The target is a phage gp6-like head-tail connector protein from Bacilli, possibly just one domain of it. Its site was a mostly helical surface of mixed polar and hydrophobic character, and the binder was a 123-residue nanobody.

Target sequence: MEQELLIEFKNRMHISHSAEDANLLMIIKASVDDIKHKCSLATLEDNNRAIELVLERSRYVYNDSVEFFDENFRSQLTSVGLESVLGGFADETKV

Starting nanobody: QVQLQESGGGLVQPGGSLRLSCAASGFTLSDYQMSWVRQAPGEGREWVSDIDWNTGATFYADSVKGRFTIARDNVKNTLYLLMDSLKSDDTAVYYCARIDVDPGTGRVTEIHWGQGTQVTVSS

The two are predicted to dock like this:
């Protein structure tokens, strides 16, 4: 998962070298953890909207702008969290 | 007290159009994340569309993208779903929802549902 995200991230950012891969992977890992927490997700598998949020958060970190990510993506974070809750609708008490 | 009242559903032929309305009372609609969610017979609830309360940006499920439009009227405190090019797969009860989140974590804490309005797409 995270190596695949690294490849996709580098493609979107037009990064053709591997000099930063360790740092980029650390950024991606932090973004995965943050999105899973905020959206109440156990996994990102088959969740394209959550994957997009991971990549967008990673872009914000890379550009030294991560303090703006939550505000700029709050509706999308909430929407992905809603889908997670709808999947477990009979038990919404985890919050 | 929070109330959401959906209307505008009905029977329509494939390719037809409907406009759903959700009148909100007890809160200001533009202060909250508002969503349309639908439930087809025998199915779970499926997210349809959101409108960003701050920017007004709109988001759609892939199954409805290009055919449905979410809008709001802040003067009437009303949310809309404009549905075009309707298909039999769009047959469902459509719910308007206010989504409450923990401001510190951003996680969903509560969902306020309307009663739903039935949309039936049949020839």
């Amino acid at each position: 998962m995270e190596q695949e995200l690294l490849i996709e991230f580098k493609n979107r950012m037009h990064i053709s070298h591997s000099a930063e891969d360790a740092n980029l992977l650390m950024i991606i890992k932090a973004s995965v953890d943050d999105i899973k927490h905020k959206c109440s997700l156990a996994t990102l598998e088959d969740n394209n909207r959550a994957i997009e949020l991971v990549l967008e958060r990673s872009r914000y970190v890379y550009n030294d702008s991560v303090e703006f990510f939550d505000e700029n993506f709050r509706s999308q974070l909430t929407s992905v969290g809603l889908e997670s809750v709808l999947g477990g609708f009979a038990d919404e008490t985890k919050v | 007290q929070v109330q959401l009242q959906e209307s505008g559903g009905g029977l329509v032929q494939p390719g037809g159009s409907l406009r759903l309305s959700c009148a909100a009372s007890g809160f200001t609609l533009s202060d909250y994340q508002m969503s349309w969610v639908r439930q087809a017979p025998g199915e779970g609830r499926e997210w349809v569309s959101d409108i960003d309360w701050n920017t007004g940006a709109t988001f759609y499920a892939d199954s409805v993208k290009g055919r449905f439009t979410i809008a709001r009227d802040n003067v009437k405190n009303t949310l809309y779903l404009l549905m075009d090019s309707l298909k039999s797969d769009d047959t469902a009860v459509y719910y308007c929802a206010r989504i409450d989140v923990d401001p510190g974590t951003g996680r969903v804490t509560e969902i306020h549902w309307g009663q739903g309005t039935q949309v039936t797409v049949s020839s």

All structures and outcomes here were computed, and none was measured in an experiment. Numbering runs sequentially along each chain, without an antibody scheme.

In the starting model, the nanobody's CDR1 and CDR2 hydrogen-bonded to target S75 and S79, CDR3 lay against target H37, K38, T78 and L82, and framework V37 and W113 covered target L86. Each trial mutated the working design, meaning the best nanobody so far. Mutated residues always belong to the binder, and their contact partners to the target.

Trial 1 made S30N in CDR1, where the serine had no consistent contact with the target. The binder ended up with about the same predicted binding as before. The asparagine found no partner either, which probably explains the indifference, and the mutation was dropped.

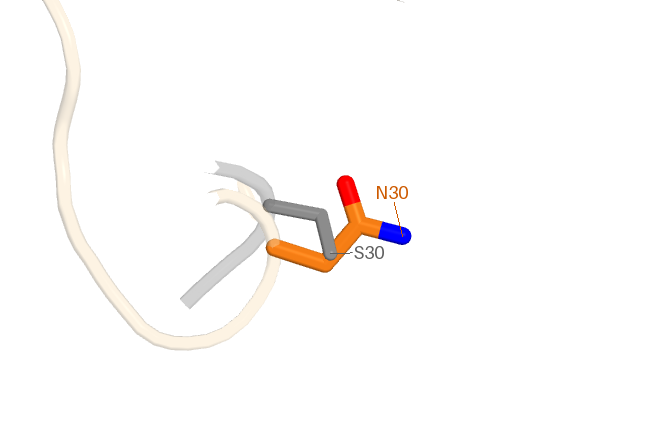
S30N, with no target residue near enough to draw; close-ups show old side chains in gray, new ones in orange and target residues in blue. The close-ups each come from a single predicted structure, whose polar contacts are dashed; the description keeps to bonds found in a majority of the models.

Trial 2 was S35D+D52I+I111F. S35 in CDR1 had grazed L82, D52 in CDR2 had hydrogen-bonded to S75, and I111 in CDR3 had rested on L82. This variant was predicted to bind far less tightly than the working design. It could not be placed reliably, so its contacts are unknown. A lost hydrogen bond, a charge beside a leucine and an oversized ring are all plausible causes.

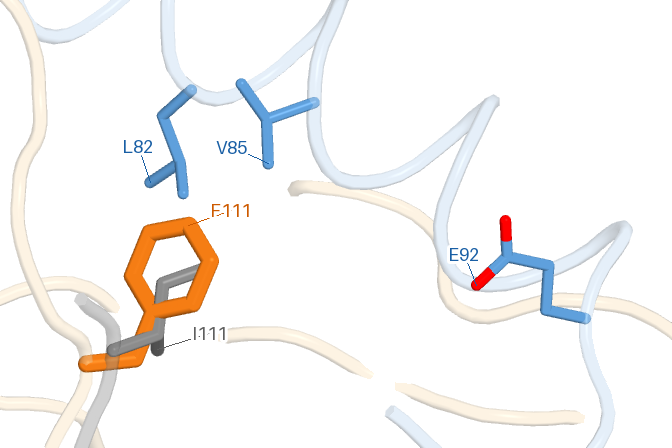
I111F with target L82, V85 and E92.

Trial 3 combined Q33W+V101Y+R107L. Q33 in CDR1 had hydrogen-bonded to the side chain and backbone of S75, while in CDR3, V101 had touched T78 and R107 had lain along H37 and K38. Scoring suggested essentially unchanged binding, and the set was not kept. The pose shifted: W33 spread over S75, T78, S79 and L82 without the hydrogen bonds, Y101 only brushed T78, and L107 had no lasting contact. The gains and losses may have cancelled.

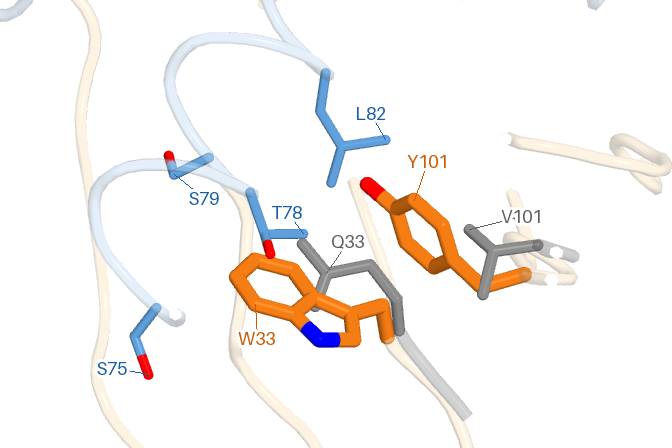
Q33W and V101Y with target S75, T78, S79 and L82, the old binder overlaid on the new pose.

Trial 4 was V108I, at a CDR3 valine that sat against G81 and V85. Predicted binding held steady, so the working design stayed as it was. The isoleucine contacted G81 and L82, while binder I111 lost its hold on L82. The extra carbon seems to have redistributed the packing with little net benefit.

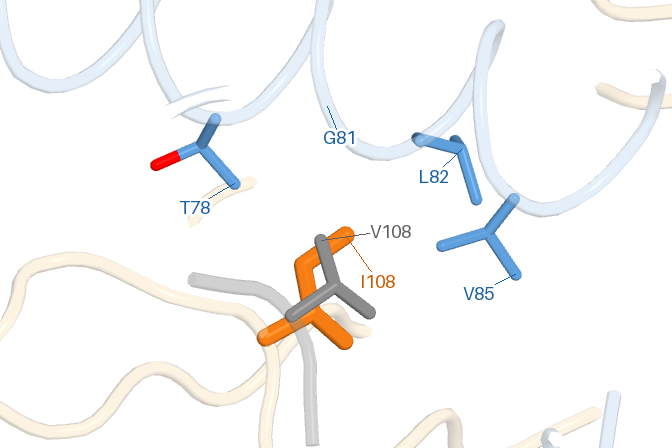
V108I with target T78, G81, L82 and V85.

Trial 5 made N54H in CDR2, where the asparagine only just reached E71. With this mutation, the modelled complex stayed about as stable as before. The histidine made no persistent contact, suggesting a peripheral position, and was not retained.

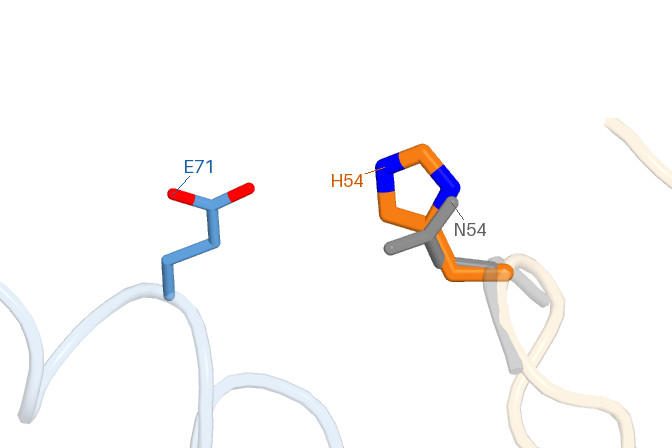
N54H with target E71.

Trial 6 was Q33T+V108R+I111N, replacing a hydrogen-bond partner of S75, the valine on G81 and V85, and the isoleucine on L82. The binder ended up far worse in predicted binding, and no trustworthy pose emerged. Putting charged and polar groups on a hydrophobic patch is a likely cause, since they must shed water with little in return, but shortening Q33 may also have mattered.

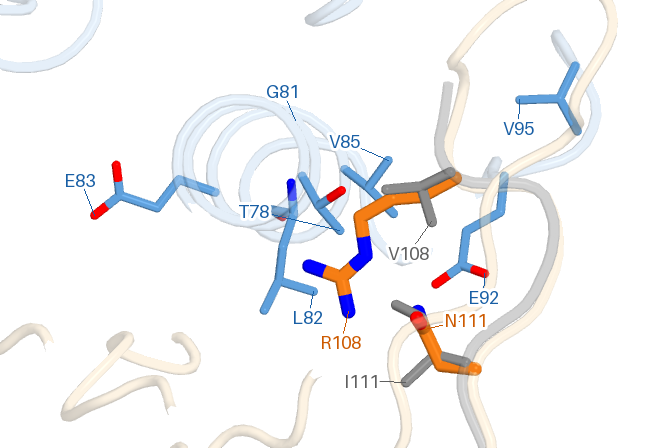
V108R and I111N near target G81, L82, E83 and V85, the variant overlaid on the earlier design's pose.

Trial 7 changed CDR3 with I99L+T105S+V108T. I99 had contacted T78 and L82, T105 had skimmed K38, and V108 had covered G81 and V85. The variant was expected to bind much less tightly than the working design, and its placement was uncertain. These swaps look conservative, but leucine moves a branch point and threonine replaces a methyl with a hydroxyl. Either could upset a close nonpolar fit.

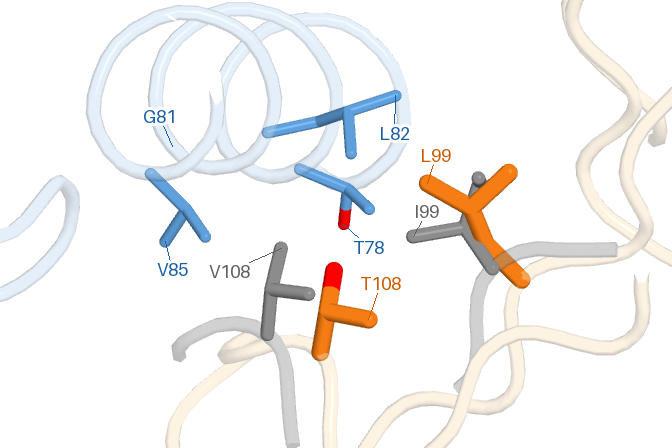
V108T and I99L with target T78, G81, L82 and V85.

Trial 8 was T105E+G106Q+V108W, altering two CDR3 residues at the fringe of K38 along with the valine over G81 and V85. Scoring suggested far poorer binding. There was no dependable structure to inspect, though tryptophan may have been too large to sit against the target helix.

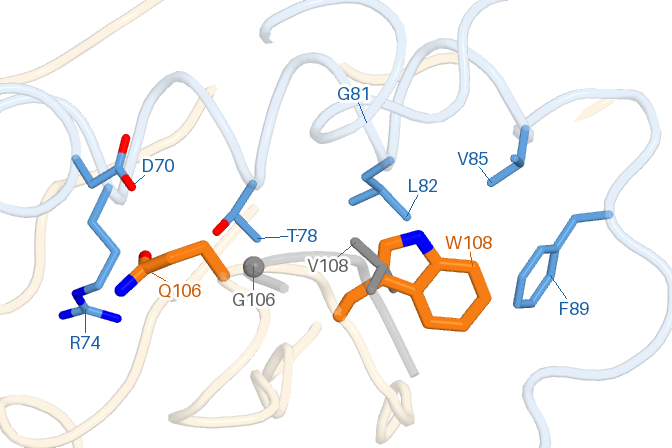
V108W and G106Q near target D70, R74, G81, L82 and V85.

Trial 9 made V108M alone, at the same contact with G81 and V85. Predicted binding deteriorated versus the working design, and the model settled on no convincing pose. Because methionine is nonpolar too, hydrophobicity was apparently not enough. The shallow spot over a helical glycine seems to suit compact, beta-branched hydrocarbons such as valine and isoleucine.

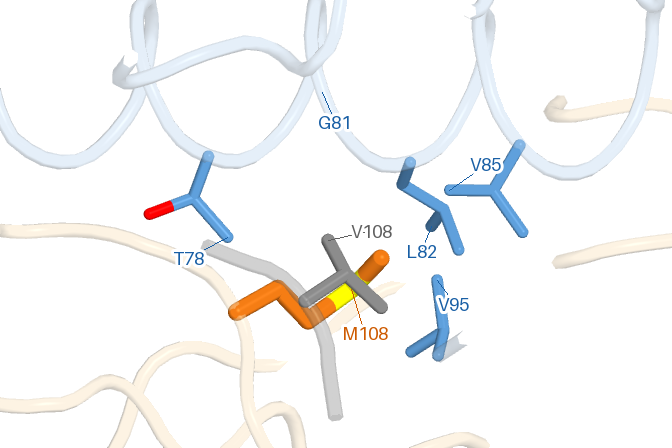
V108M with target T78, G81, L82, V85 and V95.

Trial 10 was V101L+T105I+V108I. The old residues had, respectively, leaned on T78, grazed K38, and covered G81 and V85. Owing to these mutations, the modelled complex strengthened, and this became the working design. L101 lightly touched R74 and T78, I105 packed against H37, and I108 met G81 and L82. Binder W47 and F59 gained contacts with S79 and S75, although the hydrogen bonds from binder Q33 to the S75 backbone and binder D50 to S79 disappeared. V108I had been neutral alone, so the gain probably needed at least one of its companions.

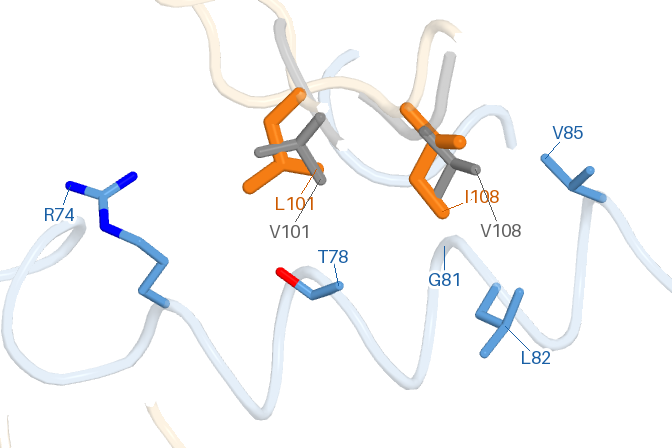
V108I and V101L with target R74, T78, G81, L82 and V85.

Trial 11 made G104D+I105T+G106L in CDR3. G104 had no regular partner, I105 lay on H37, and G106 scarcely reached K38. The binder ended up with better predicted binding, and all three mutations were carried forward. D104 stayed out of steady contact and the restored T105 merely brushed H37 and K38, but L106 packed against K38 and D70. That made leucine the likeliest contributor, since even charged side chains have hydrocarbon stems to pack against.

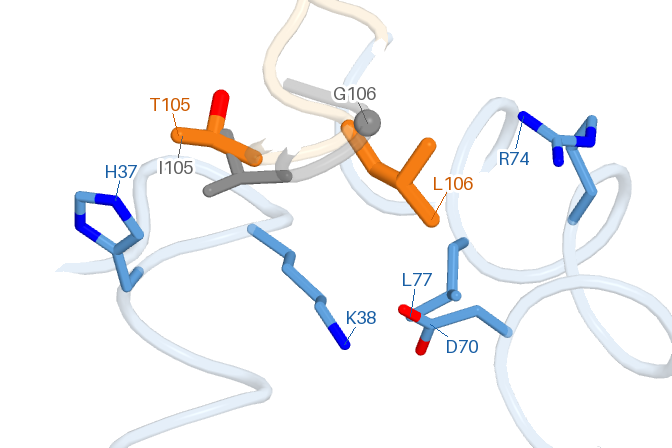
G106L and I105T with target H37, K38, D70, R74 and L77.

Trial 12 was the reversion L101V, at a leucine that by then rested on R74. The variant was predicted to bind more tightly than the working design and replaced it. The valine returned to T78, and binder Q33 and D50 regained their hydrogen bonds to the S75 backbone and S79, at the cost of some packing elsewhere. The smaller side chain presumably let this polar region seat more closely.

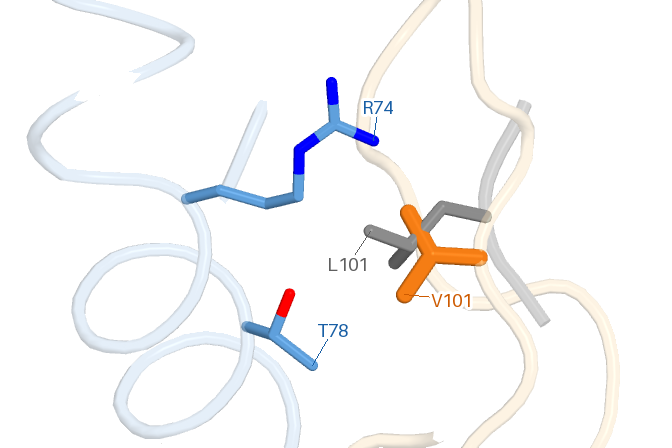
L101V with target R74 and T78.

Trial 13 combined A57E+D104S+L106G. A57 in CDR2 and D104 had no stable contacts, while L106 lay on K38 and D70. Scoring suggested much poorer binding. E57 barely reached Q76, S104 had no steady partner, and G106 kept only a glancing contact with K38. Losing the leucine's packing is the simplest explanation, although it was not tested alone.

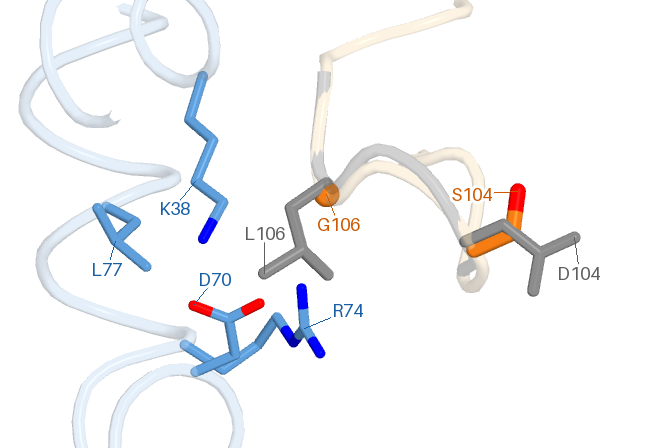
L106G and D104S with target K38, D70, R74 and L77.

Trial 14 was L106H, changing only that contact with K38 and D70. Computed binding fell relative to the working design. The histidine still touched both residues and even hydrogen-bonded to D70. An added hydrogen bond need not repay the cost of stripping water from a polar ring, and leucine may also have fitted the surface better.

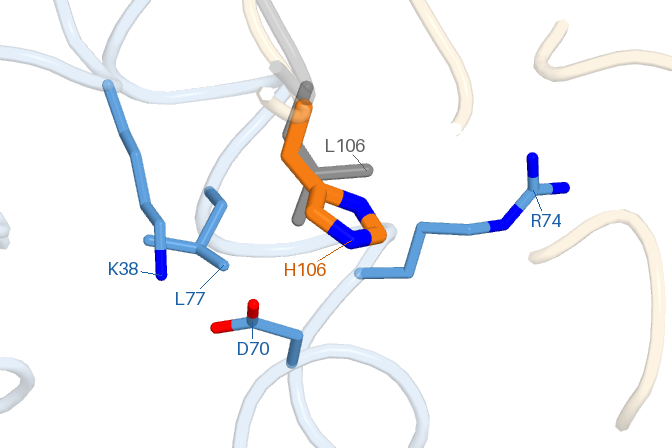
L106H with target K38, D70, R74 and L77.

Trial 15 was W53K+V101Q+R107E. W53 in CDR2 had leaned on R74 and V101 on T78, while R107 had lain along H37 and K38, hydrogen-bonding to S40 and the H37 backbone. With these mutations, the predicted complex weakened. K53 put a positive charge beside R74, and E107 kept only faint contacts. Q101 hydrogen-bonded to T78, but the bonds recovered in trial 12 were lost again. Repulsion, the missing arginine and a longer residue at 101 could each have contributed.

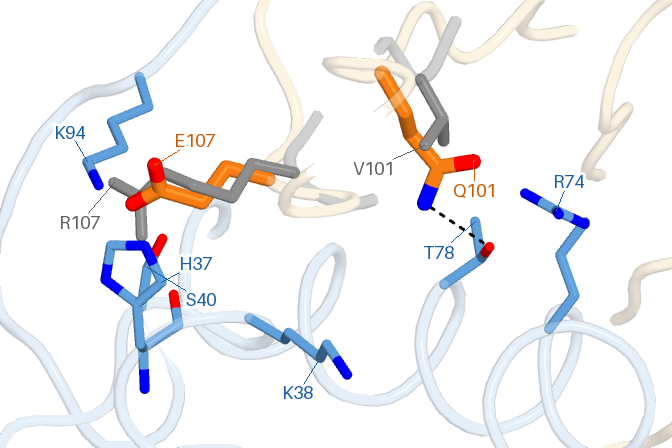
R107E and V101Q with target H37, K38, S40, R74, T78 and K94.

Trial 16 made W53Q+T105G+L106R, where W53 had contacted R74, T105 had skimmed K38, and L106 had covered K38 and D70. The binder ended up binding far worse in the prediction. Q53 still met R74, and G105 remained marginal. R106 touched K38 but lost D70 and lay against the positively charged R74, so repulsion probably played a part. A nearby aspartate did not guarantee a salt bridge.

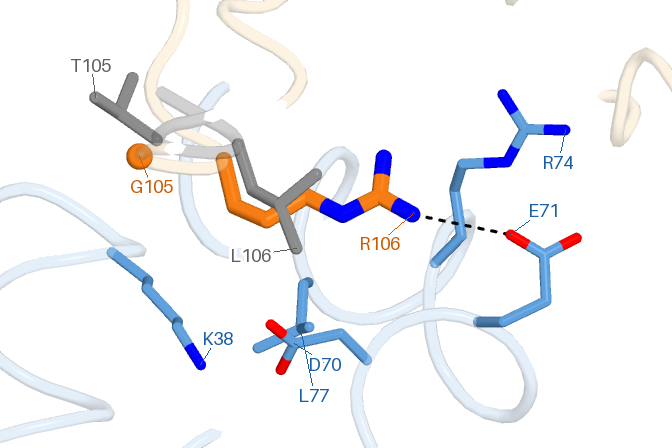
L106R and T105G with target K38, D70, E71, R74 and L77.

Trial 17 was L29F, at a CDR1 residue with no sustained target contact. The variant was predicted to bind more tightly and became the working design. F29 made no steady contact either, yet binder W47 gained L82 and binder F59 gained S75 and S79, while binder Q33 lost its bond to the S75 side chain. The ring may have adjusted the loop from within, but the contacts do not establish a cause.

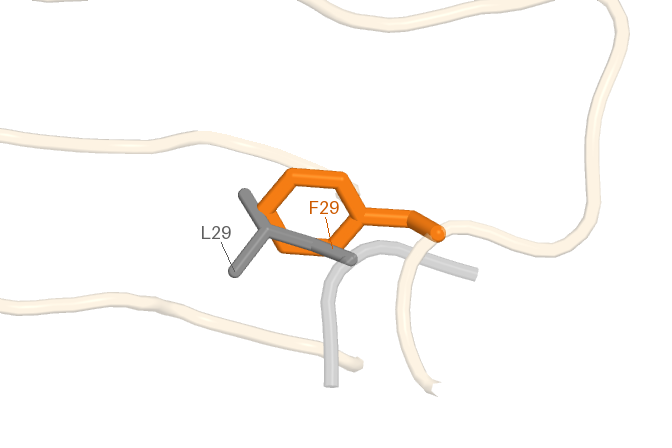
L29F, with no target residue near enough to draw.

Trial 18 combined F59H+L106H+I111W. F59 in CDR2 had covered S75, Q76 and S79, L106 had met K38 and D70, and I111 had sat on L82. Scoring suggested far poorer binding. H59 kept the same partners, H106 held only D70, W111 moved to V85 and F89, and binder D52 lost its hydrogen bond to S75. L106H had cost less on its own in an earlier background, so the other mutations probably added to the damage.

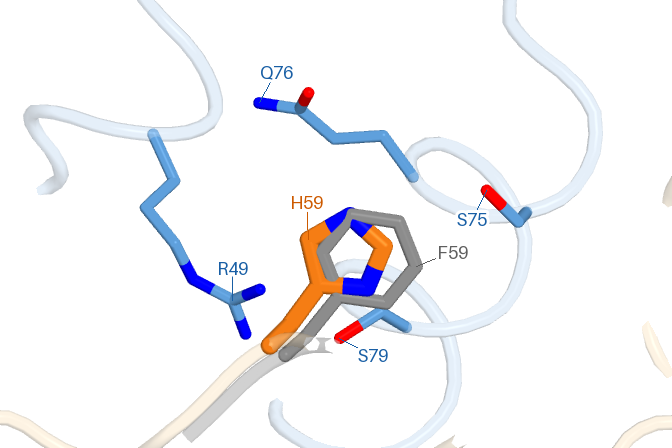
F59H with target R49, S75, Q76 and S79.

The best design overall came from trial 17. It carried L29F+G104D+G106L+V108I, had a confidently modelled interface, and was predicted to bind far better than the starting nanobody.

Final sequence: QVQLQESGGGLVQPGGSLRLSCAASGFTFSDYQMSWVRQAPGEGREWVSDIDWNTGATFYADSVKGRFTIARDNVKNTLYLLMDSLKSDDTAVYYCARIDVDPDTLRITEIHWGQGTQVTVSS

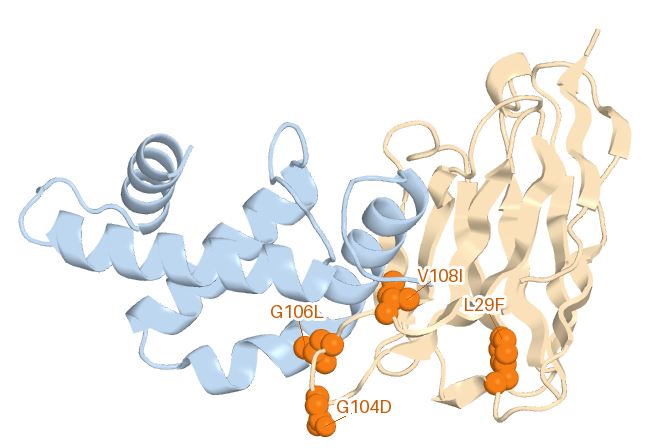
The whole final complex, with the target in pale blue, the binder in pale orange and side chains that differ from the start as orange spheres.

For this target, the predictions favored modestly sized aliphatic side chains along the helix face bearing T78, G81 and L82. Binder I99, V101, I108 and I111 supplied these, with V37 and W113 covering target L86. Valine did better than leucine at 101, and 108 accepted valine or isoleucine. At 106, leucine against target K38 and D70 fared best among the residues tried. Around that core, the preferred model kept polar Q33, D50 and D52 for hydrogen bonds to target S75 and S79, aromatic W47 and F59 for packing, and R107 for the target's H37 backbone and a salt bridge with its D91. Phenylalanine at 29 appeared to help indirectly.

The predictions disfavored methionine at 108 and histidine at 106. On the weaker evidence of combined mutations, they also argued against polar or bulky residues at 108 and 111, glycine at 106, and positive charges next to target R74.